# Tuning a minibinder against a GIY-YIG domain protein

The target was a GIY-YIG domain-containing protein from Alphaproteobacteria.

Target sequence: MPTHRTFIATYIMASGRNGTLYVGMTANLTARVWKHRTGAFDGFGKAYGCTQLVWFEQHAWVVEAIRREKRIKKWLRDWKLQLIEAANPDWRDLAEGWYPVHDPNWTPPVEDEGFSGSASQPEG

Starting binder: MSKEMKELKNETIKELAKKVGMPEKEARSIIDELIGEDSDDDIERYRLLAKILIKQMAEKVKELKKQ

Predicted structure:
Amino acid sequence: MPTHRTFIATYIMASGRNGTLYVGMTANLTARVWKHRTGAFDGFGKAYGCTQLVWFEQHAWVVEAIRREKRIKKWLRDWKLQLIEAANPDWRDLAEGWYPVHDPNWTPPVEDEGFSGSASQPEG
Amino acid sequence: MSKEMKELKNETIKELAKKVGMPEKEARSIIDELIGEDSDDDIERYRLLAKILIKQMAEKVKELKKQ
């Protein structure tokens, strides 16, 4: 589970096992997956219910995540399925447990515009 | 691409070129990869990504100059 606000990743959301796939990239994976789960932006993923995180890959640099995303988006569907199933054969939602929505002290993560030059400090 | 996204792209190109000290043509090549015709409508995601990309490139250049 990523525990830091800054977590640069390429990722795949799915509507379920062998379902509709959404390929994306982000600098804050936890906040971005929350947006997908709650339908917080319009697009393909919301329209097709792509709410399960089925694959992700962390990168040190935004450029790496961009290039990986663009390559994967152009892959044949079977190649995307193979990528997912190699590490996640059961199609588990890898974000399970990230969002303790029943805890009254928990607040949803926010995709922040800011990124400090020093280490990210998500604690309030 | 929306008008707002085009404006973000142009602002990002200029900021990258200025902050890193590269020609705008080179900065445009980099930002074309970030913000392209297949980009979604979540402009706030791209604002965050652009900010981090520029920061990372500026820090990389700064480190190279210290060597």
């Amino acid at each position: 589970m990523p525990t830091h606000r800054t977590f640069i990743a390429t990722y795949i959301m799915a509507s379920g096992r062998n379902g509709t796939l959404y390929v994306g990239m982000t600098a804050n994976l936890t906040a971005r997956v929350w947006k997908h789960r709650t339908g917080a932006f319009d697009g393909f993923g919301k329209a097709y219910g792509c709410t399960q995180l089925v694959w992700f890959e962390q990168h040190a640099w935004v450029v790496e995540a961009i290039r990986r995303e663009k390559r994967i988006k152009k892959w044949l569907r079977d190649w995307k399925l193979q990528l997912i199933e190699a590490a996640n054969p059961d199609w588990r939602d890898l974000a399970e447990g990230w969002y303790p929505v029943h805890d009254p002290n928990w607040t949803p993560p926010v995709e922040d515009e800011g990124f400090s030059g020093s280490a990210s400090q998500p604690e309030g | 691409m929306s008008k707002e996204m085009k404006e973000l792209k142009n602002e990002t190109i200029k900021e990258l070129a200025k902050k890193v000290g590269m020609p705008e043509k080179e900065a445009r090549s980099i930002i074309d990869e970030l913000i392209g015709e297949d980009s979604d409508d979540d402009i706030e995601r791209y604002r965050l990504l652009a900010k981090i990309l520029i920061k990372q490139m500026a820090e990389k250049v700064k480190e190279l100059k210290k060597q």

Every structure and change in binding here was predicted, not measured.

Design 1. The binder's aspartate 40 went to lysine and aspartate 42 to leucine. Both had formed salt bridges with target Arg32, while Asp40 also hydrogen-bonded to Tyr22 and Asp42 paired with Lys35. The predicted call against the starting baseline: far worse. No reliable pose emerged, plausibly because a positive patch on the target had lost two acidic partners.

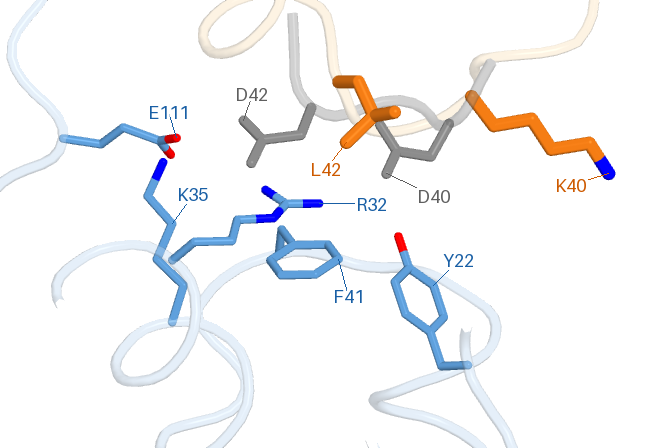
Aspartate 40 to lysine and aspartate 42 to leucine, overlaid on the earlier pose (old side chains gray, new orange), with target Tyr22, Arg32 and Lys35 in blue. Throughout, dashed lines are the polar contacts of just the one model drawn; the description keeps to bonds found in a majority of the models.

Design 2. In the binder's third helix, arginine 47 became histidine and leucine 49 became tryptophan. Arg47 had no steady partner, whereas Leu49 lay against target Met25, Thr26, Ala27 and Val62. Predicted affinity stood below the baseline's. The binder's placement became uncertain, perhaps because tryptophan was too bulky for that spot.

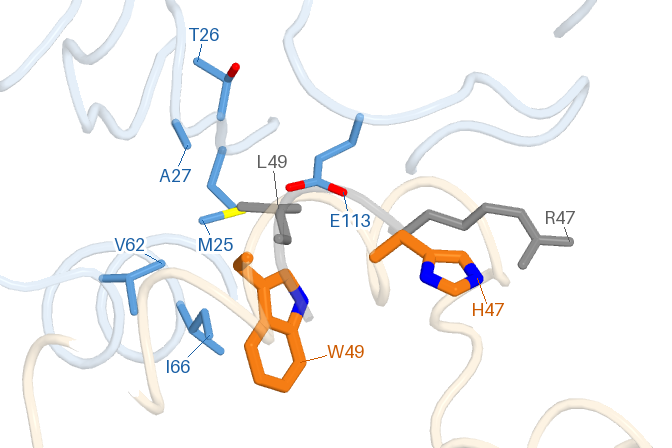
Arginine 47 to histidine and leucine 49 to tryptophan, with target Met25 and Val62.

Design 3. Leucine 48 changed to phenylalanine and glutamine 56 to asparagine. Leu48 had touched target Ala27 and Glu111 through Glu113, and Gln56 had hydrogen-bonded to the backbone of Ala60 and Val62. This form was predicted to grip far less tightly. It had no convincing pose. The shorter amide may have fallen short of the backbone, or the ring may have crowded its neighbors.

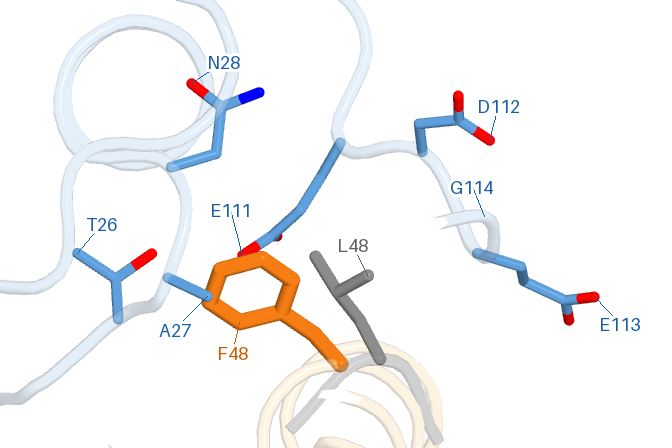
Leucine 48 to phenylalanine, overlaid on the earlier pose, with target Ala27 and Glu111.

Design 4. Aspartate 38, paired with target Lys70, became serine, and aspartate 42, paired with Arg32 and Lys35, became glutamate. The computed call: worse. Ser38 only grazed target Lys73. Glu42 kept both salt bridges, but the binder shifted and its Leu49 left target Val62, suggesting that geometry mattered alongside charge.

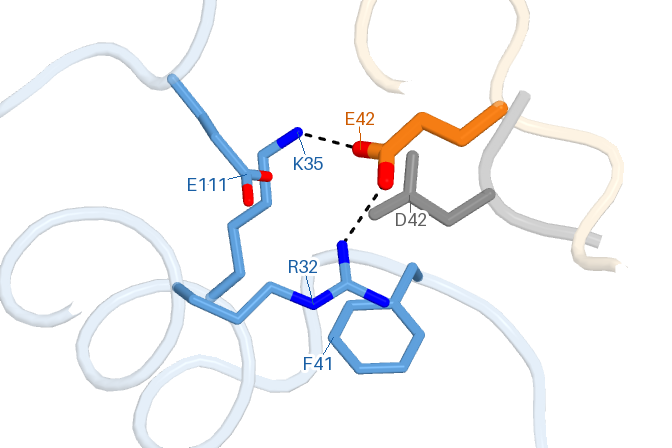
Aspartate 42 to glutamate, with target Arg32 and Lys35.

Design 5. Isoleucine 52 went to tyrosine and lysine 55 to leucine. Ile52 had nestled against target Val62 and Phe115, and Lys55 had hydrogen-bonded to the Phe115 backbone. Modelled affinity fell below the baseline's. No dependable pose remained, possibly through crowding at 52 or the loss of that bond.

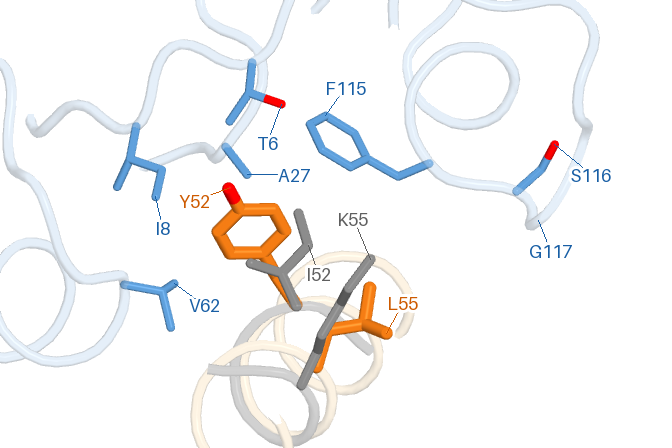
Isoleucine 52 to tyrosine and lysine 55 to leucine, with target Val62 and Phe115.

Design 6. Proline 23, which had no steady contact, became serine, and lysine 55, beside target Phe115, became tyrosine. This form was predicted to grip more tightly and became the baseline. Tyr55 gave up the backbone bond but lay against target Phe115 and Gly117. Ser23 found no partner, so the ring's broad surface was the likelier contributor.

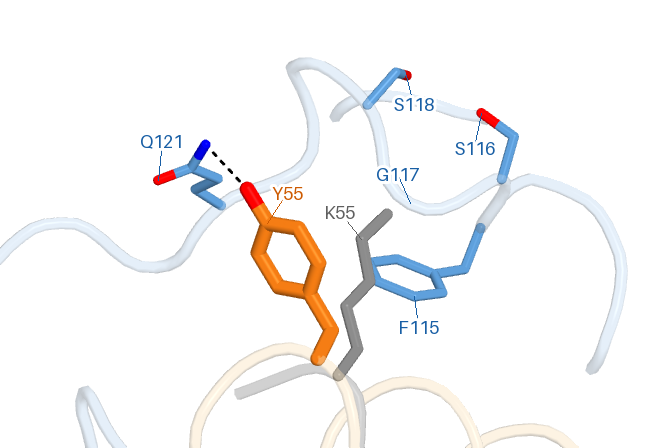
Lysine 55 to tyrosine, with target Phe115 and Gly117.

Design 7. Aspartate 42 changed to asparagine and leucine 49 to arginine. The former had bridged target Arg32 and Lys35, and the latter had covered Met25 through Ala27 and Val62. The predicted call: far worse. The binder could not be placed reliably. Removing a paired charge and pushing another into a largely nonpolar patch could both have hurt.

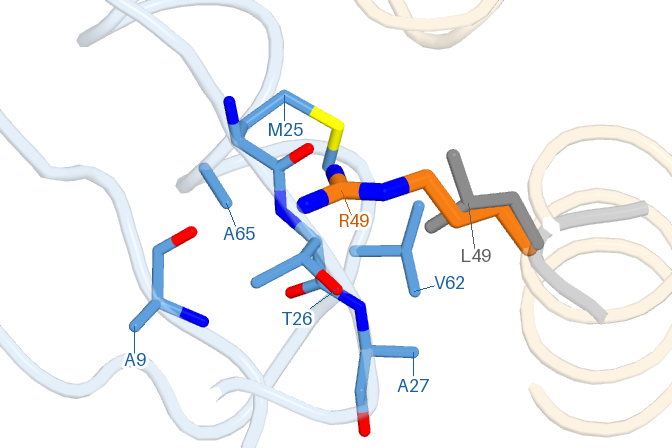
Leucine 49 to arginine, overlaid on the earlier pose, with target Met25 and Val62.

Design 8. Glutamate 44 became glutamine and arginine 47 became tyrosine. Glu44 had paired with target Lys35 and touched Asp112, which Arg47 only brushed. Expected affinity stood far below the baseline's, with no trustworthy pose. The lost salt bridge may have contributed, but the old contacts did not readily explain so large a drop.

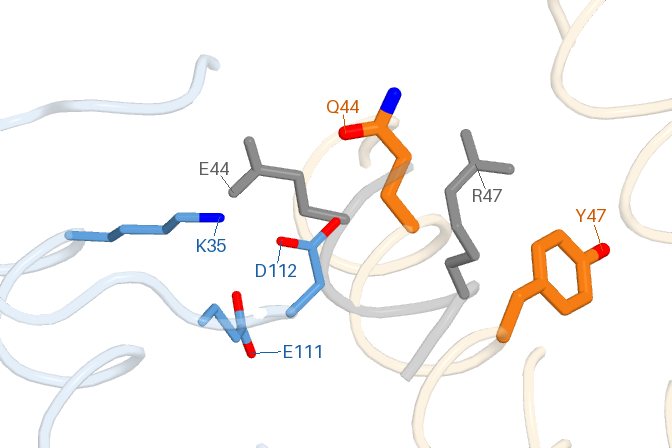
Glutamate 44 to glutamine and arginine 47 to tyrosine, overlaid on the earlier pose, with target Lys35 and Asp112.

Design 9. Aspartate 38, now without a steady partner, went to leucine, and aspartate 42, still bridging target Arg32 and Lys35, to isoleucine. The modelled grip was far weaker. No clear pose emerged, probably because a hydrocarbon side chain could not satisfy those positive charges.

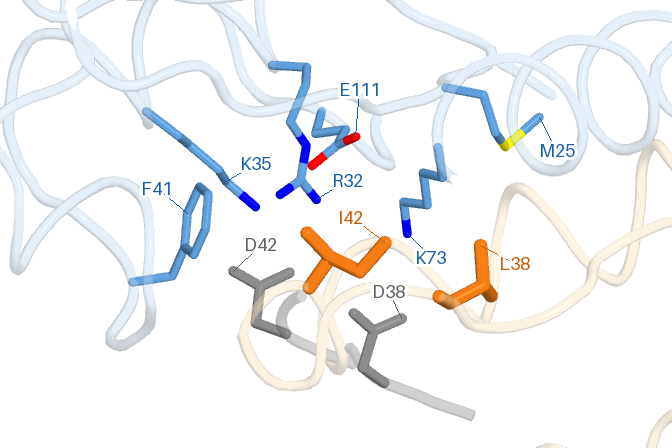
Aspartate 38 to leucine and aspartate 42 to isoleucine, overlaid on the earlier pose, with target Arg32, Lys35 and Lys73.

Design 10. Aspartate 41, free of lasting contacts, became methionine, and tyrosine 55, resting on target Phe115 and Gly117, became arginine. The computed call: worse. Neither new residue engaged the target, the pose shifted, and the binder's Asp42 lost both salt bridges. Removing the ring may have loosened an anchor, or methionine may have disturbed the acidic loop.

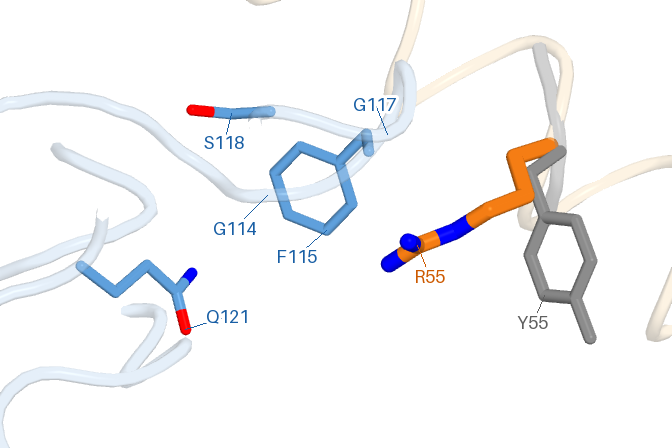
Tyrosine 55 to arginine, with target Phe115 and Gly117.

Design 11. Leucine 49, against target Met25 through Ala27 and Val62, changed to valine, and lysine 60, with no steady contact, to isoleucine. Predicted affinity rose above the baseline's, and both mutations were kept. Val49 reached only Met25, while Ile60 settled against target Trp61. That new hydrophobic contact may have outweighed the reduced packing at 49.

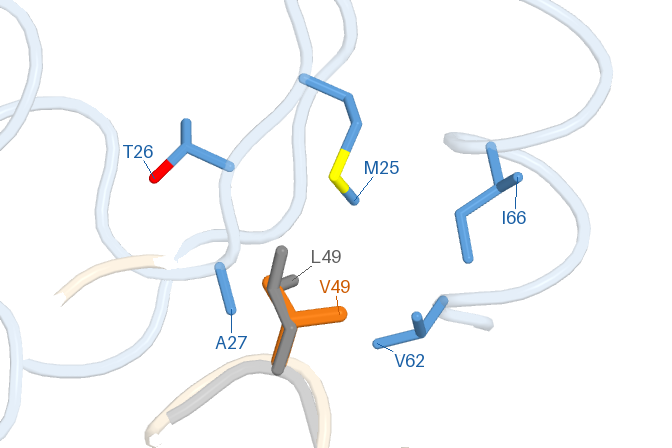
Leucine 49 to valine, with target Met25 and Val62.

Design 12. Glycine 36, which lacked a partner, became aspartate, and tyrosine 55, now along target Phe115 and Gly117 through Ala119, became lysine. This form was predicted to grip less tightly. Asp36 gained a salt bridge to target Lys70, but Lys55 held nothing steadily and the binder's Asp42 lost its bridge to Lys35. The losses apparently exceeded the gain.

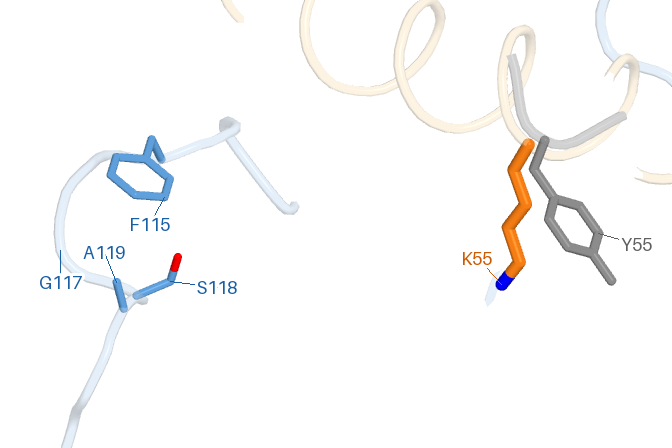
Tyrosine 55 to lysine, with target Phe115 and Ala119.

Design 13. Valine 49, touching target Met25, returned to leucine, and tyrosine 55, along the target's Phe115 loop, went to glutamate. The predicted call: worse. Leu49 recovered its wider packing while Glu55 made no lasting contact, which again pointed to the missing ring.

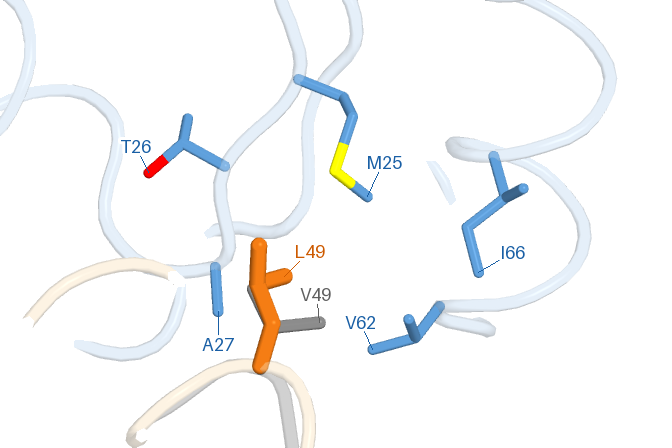
Valine 49 to leucine, with target Met25, Ala27 and Val62.

Design 14. Glycine 36, still unpartnered, became aspartate, and arginine 45 became glutamate. Arg45 had hydrogen-bonded to the target's Met25 backbone but sat beside the similarly charged Arg32. Computed affinity stood above the baseline's, so both mutations carried forward. Asp36 paired with target Lys70, and Glu45 hydrogen-bonded to Thr26 and the Ala27 backbone while touching Arg32. Relieved repulsion and the new salt bridge could both have helped.

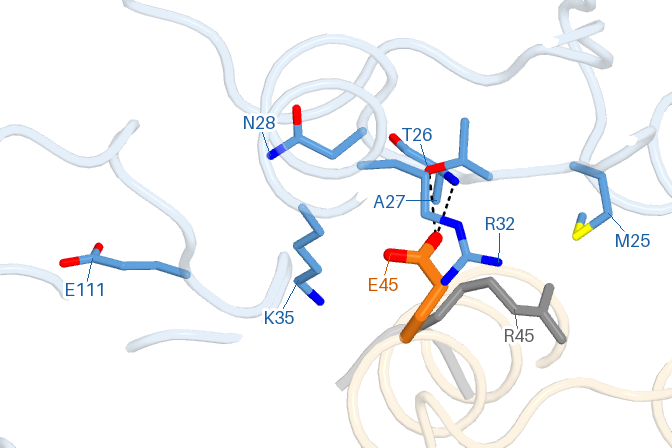
Arginine 45 to glutamate, with target Thr26, Ala27 and Arg32.

Design 15. Aspartate 36, paired with target Lys70, changed to glutamate, and aspartate 41 to leucine. Asp41 had bonded to the backbone of the target's own Asp42, despite their matching charges. This form was predicted to grip about as tightly, and the baseline stayed. Glu36 touched Lys70 without a salt bridge, and Leu41 skimmed target Met25 and Arg32. The binder's Asp42 lost its bridge to Arg32, but new ones from Glu44 to target Lys35 and Glu45 to Arg32 may have compensated.

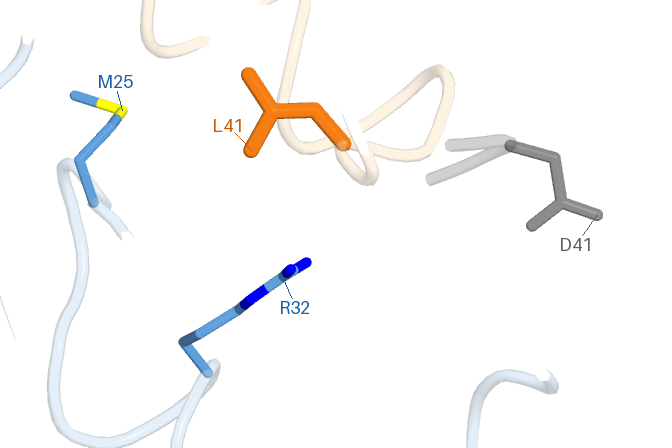
Aspartate 41 to leucine, with the old binder overlaid on the new pose, near target Met25 and Arg32.

Design 16. Leucine 34, against target Ile66, became tyrosine, and isoleucine 60, against Trp61, became tryptophan. The modelled call: worse. Tyr34 kept Ile66 and added Met25, but Trp60 lost hold of Trp61, perhaps because the larger side chain fitted poorly there.

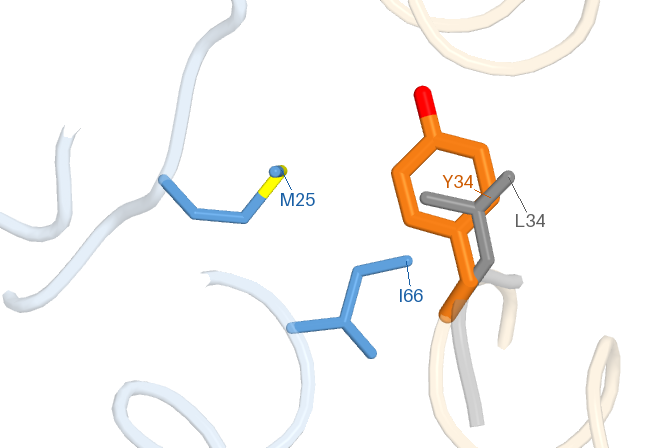
Leucine 34 to tyrosine, with target Met25 and Ile66.

Design 17. Valine 49, now touching target Met25 and Thr26, went to leucine, and lysine 51, paired with Asp112, to arginine. Predicted affinity rose above the baseline's, and both mutations were kept. Leu49 spanned target Thr26, Ala27 and Val62, while Arg51 hydrogen-bonded to the Glu113 backbone. Fuller packing, the new bond or both could have been responsible.

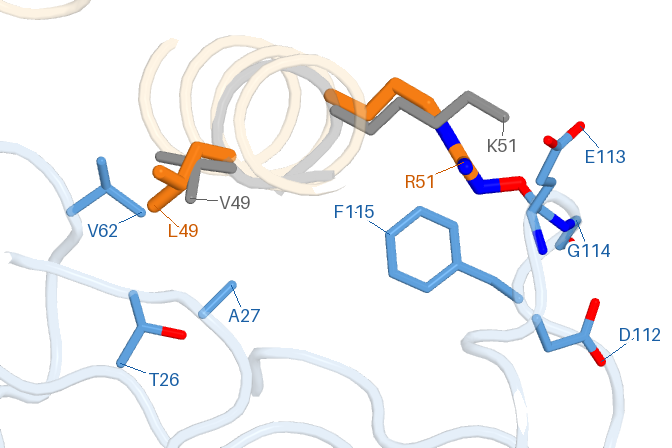
Valine 49 to leucine and lysine 51 to arginine, with target Val62 and Glu113.

Design 17 was the best overall, with a confidently modelled interface and far better predicted binding than the start. It carried proline 23 to serine, glycine 36 to aspartate, arginine 45 to glutamate, lysine 51 to arginine, lysine 55 to tyrosine and lysine 60 to isoleucine.

Final binder: MSKEMKELKNETIKELAKKVGMSEKEARSIIDELIDEDSDDDIEEYRLLARILIYQMAEIVKELKKQ

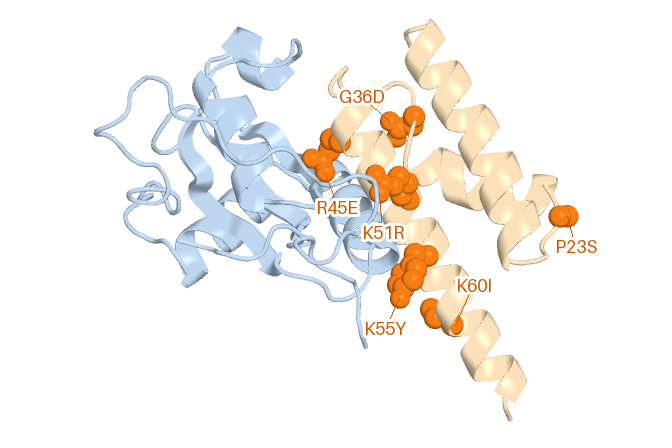
The final complex, with the target pale blue, the binder pale orange and side chains that differ from the start as orange spheres.

The predictions favored acidic binder residues facing the target's positive charges: Asp40 and Asp42 at the Arg32 and Lys35 patch, Glu45 beside Arg32, and Asp36 at Lys70. They also favored medium-sized hydrophobic side chains, with leucines at 34, 48, 49 and 53 and Ile52 covering the surface around target Ala27, Val62 and Ile66, and Ile60 against Trp61. The binder's Gln56 and Arg51 supplied hydrogen bonds to the target backbone. Tyrosine appeared preferable to a charged residue at 55, although its contacts with the Phe115 loop were not evident in the final model. The predictions went against designs that replaced Asp42, put arginine at 49, shortened Gln56, changed Glu44 and Arg47 together, or placed bulky rings at 48, 49, 52 or 60. Because the mutations came in pairs, each preference at a single position remained an inference.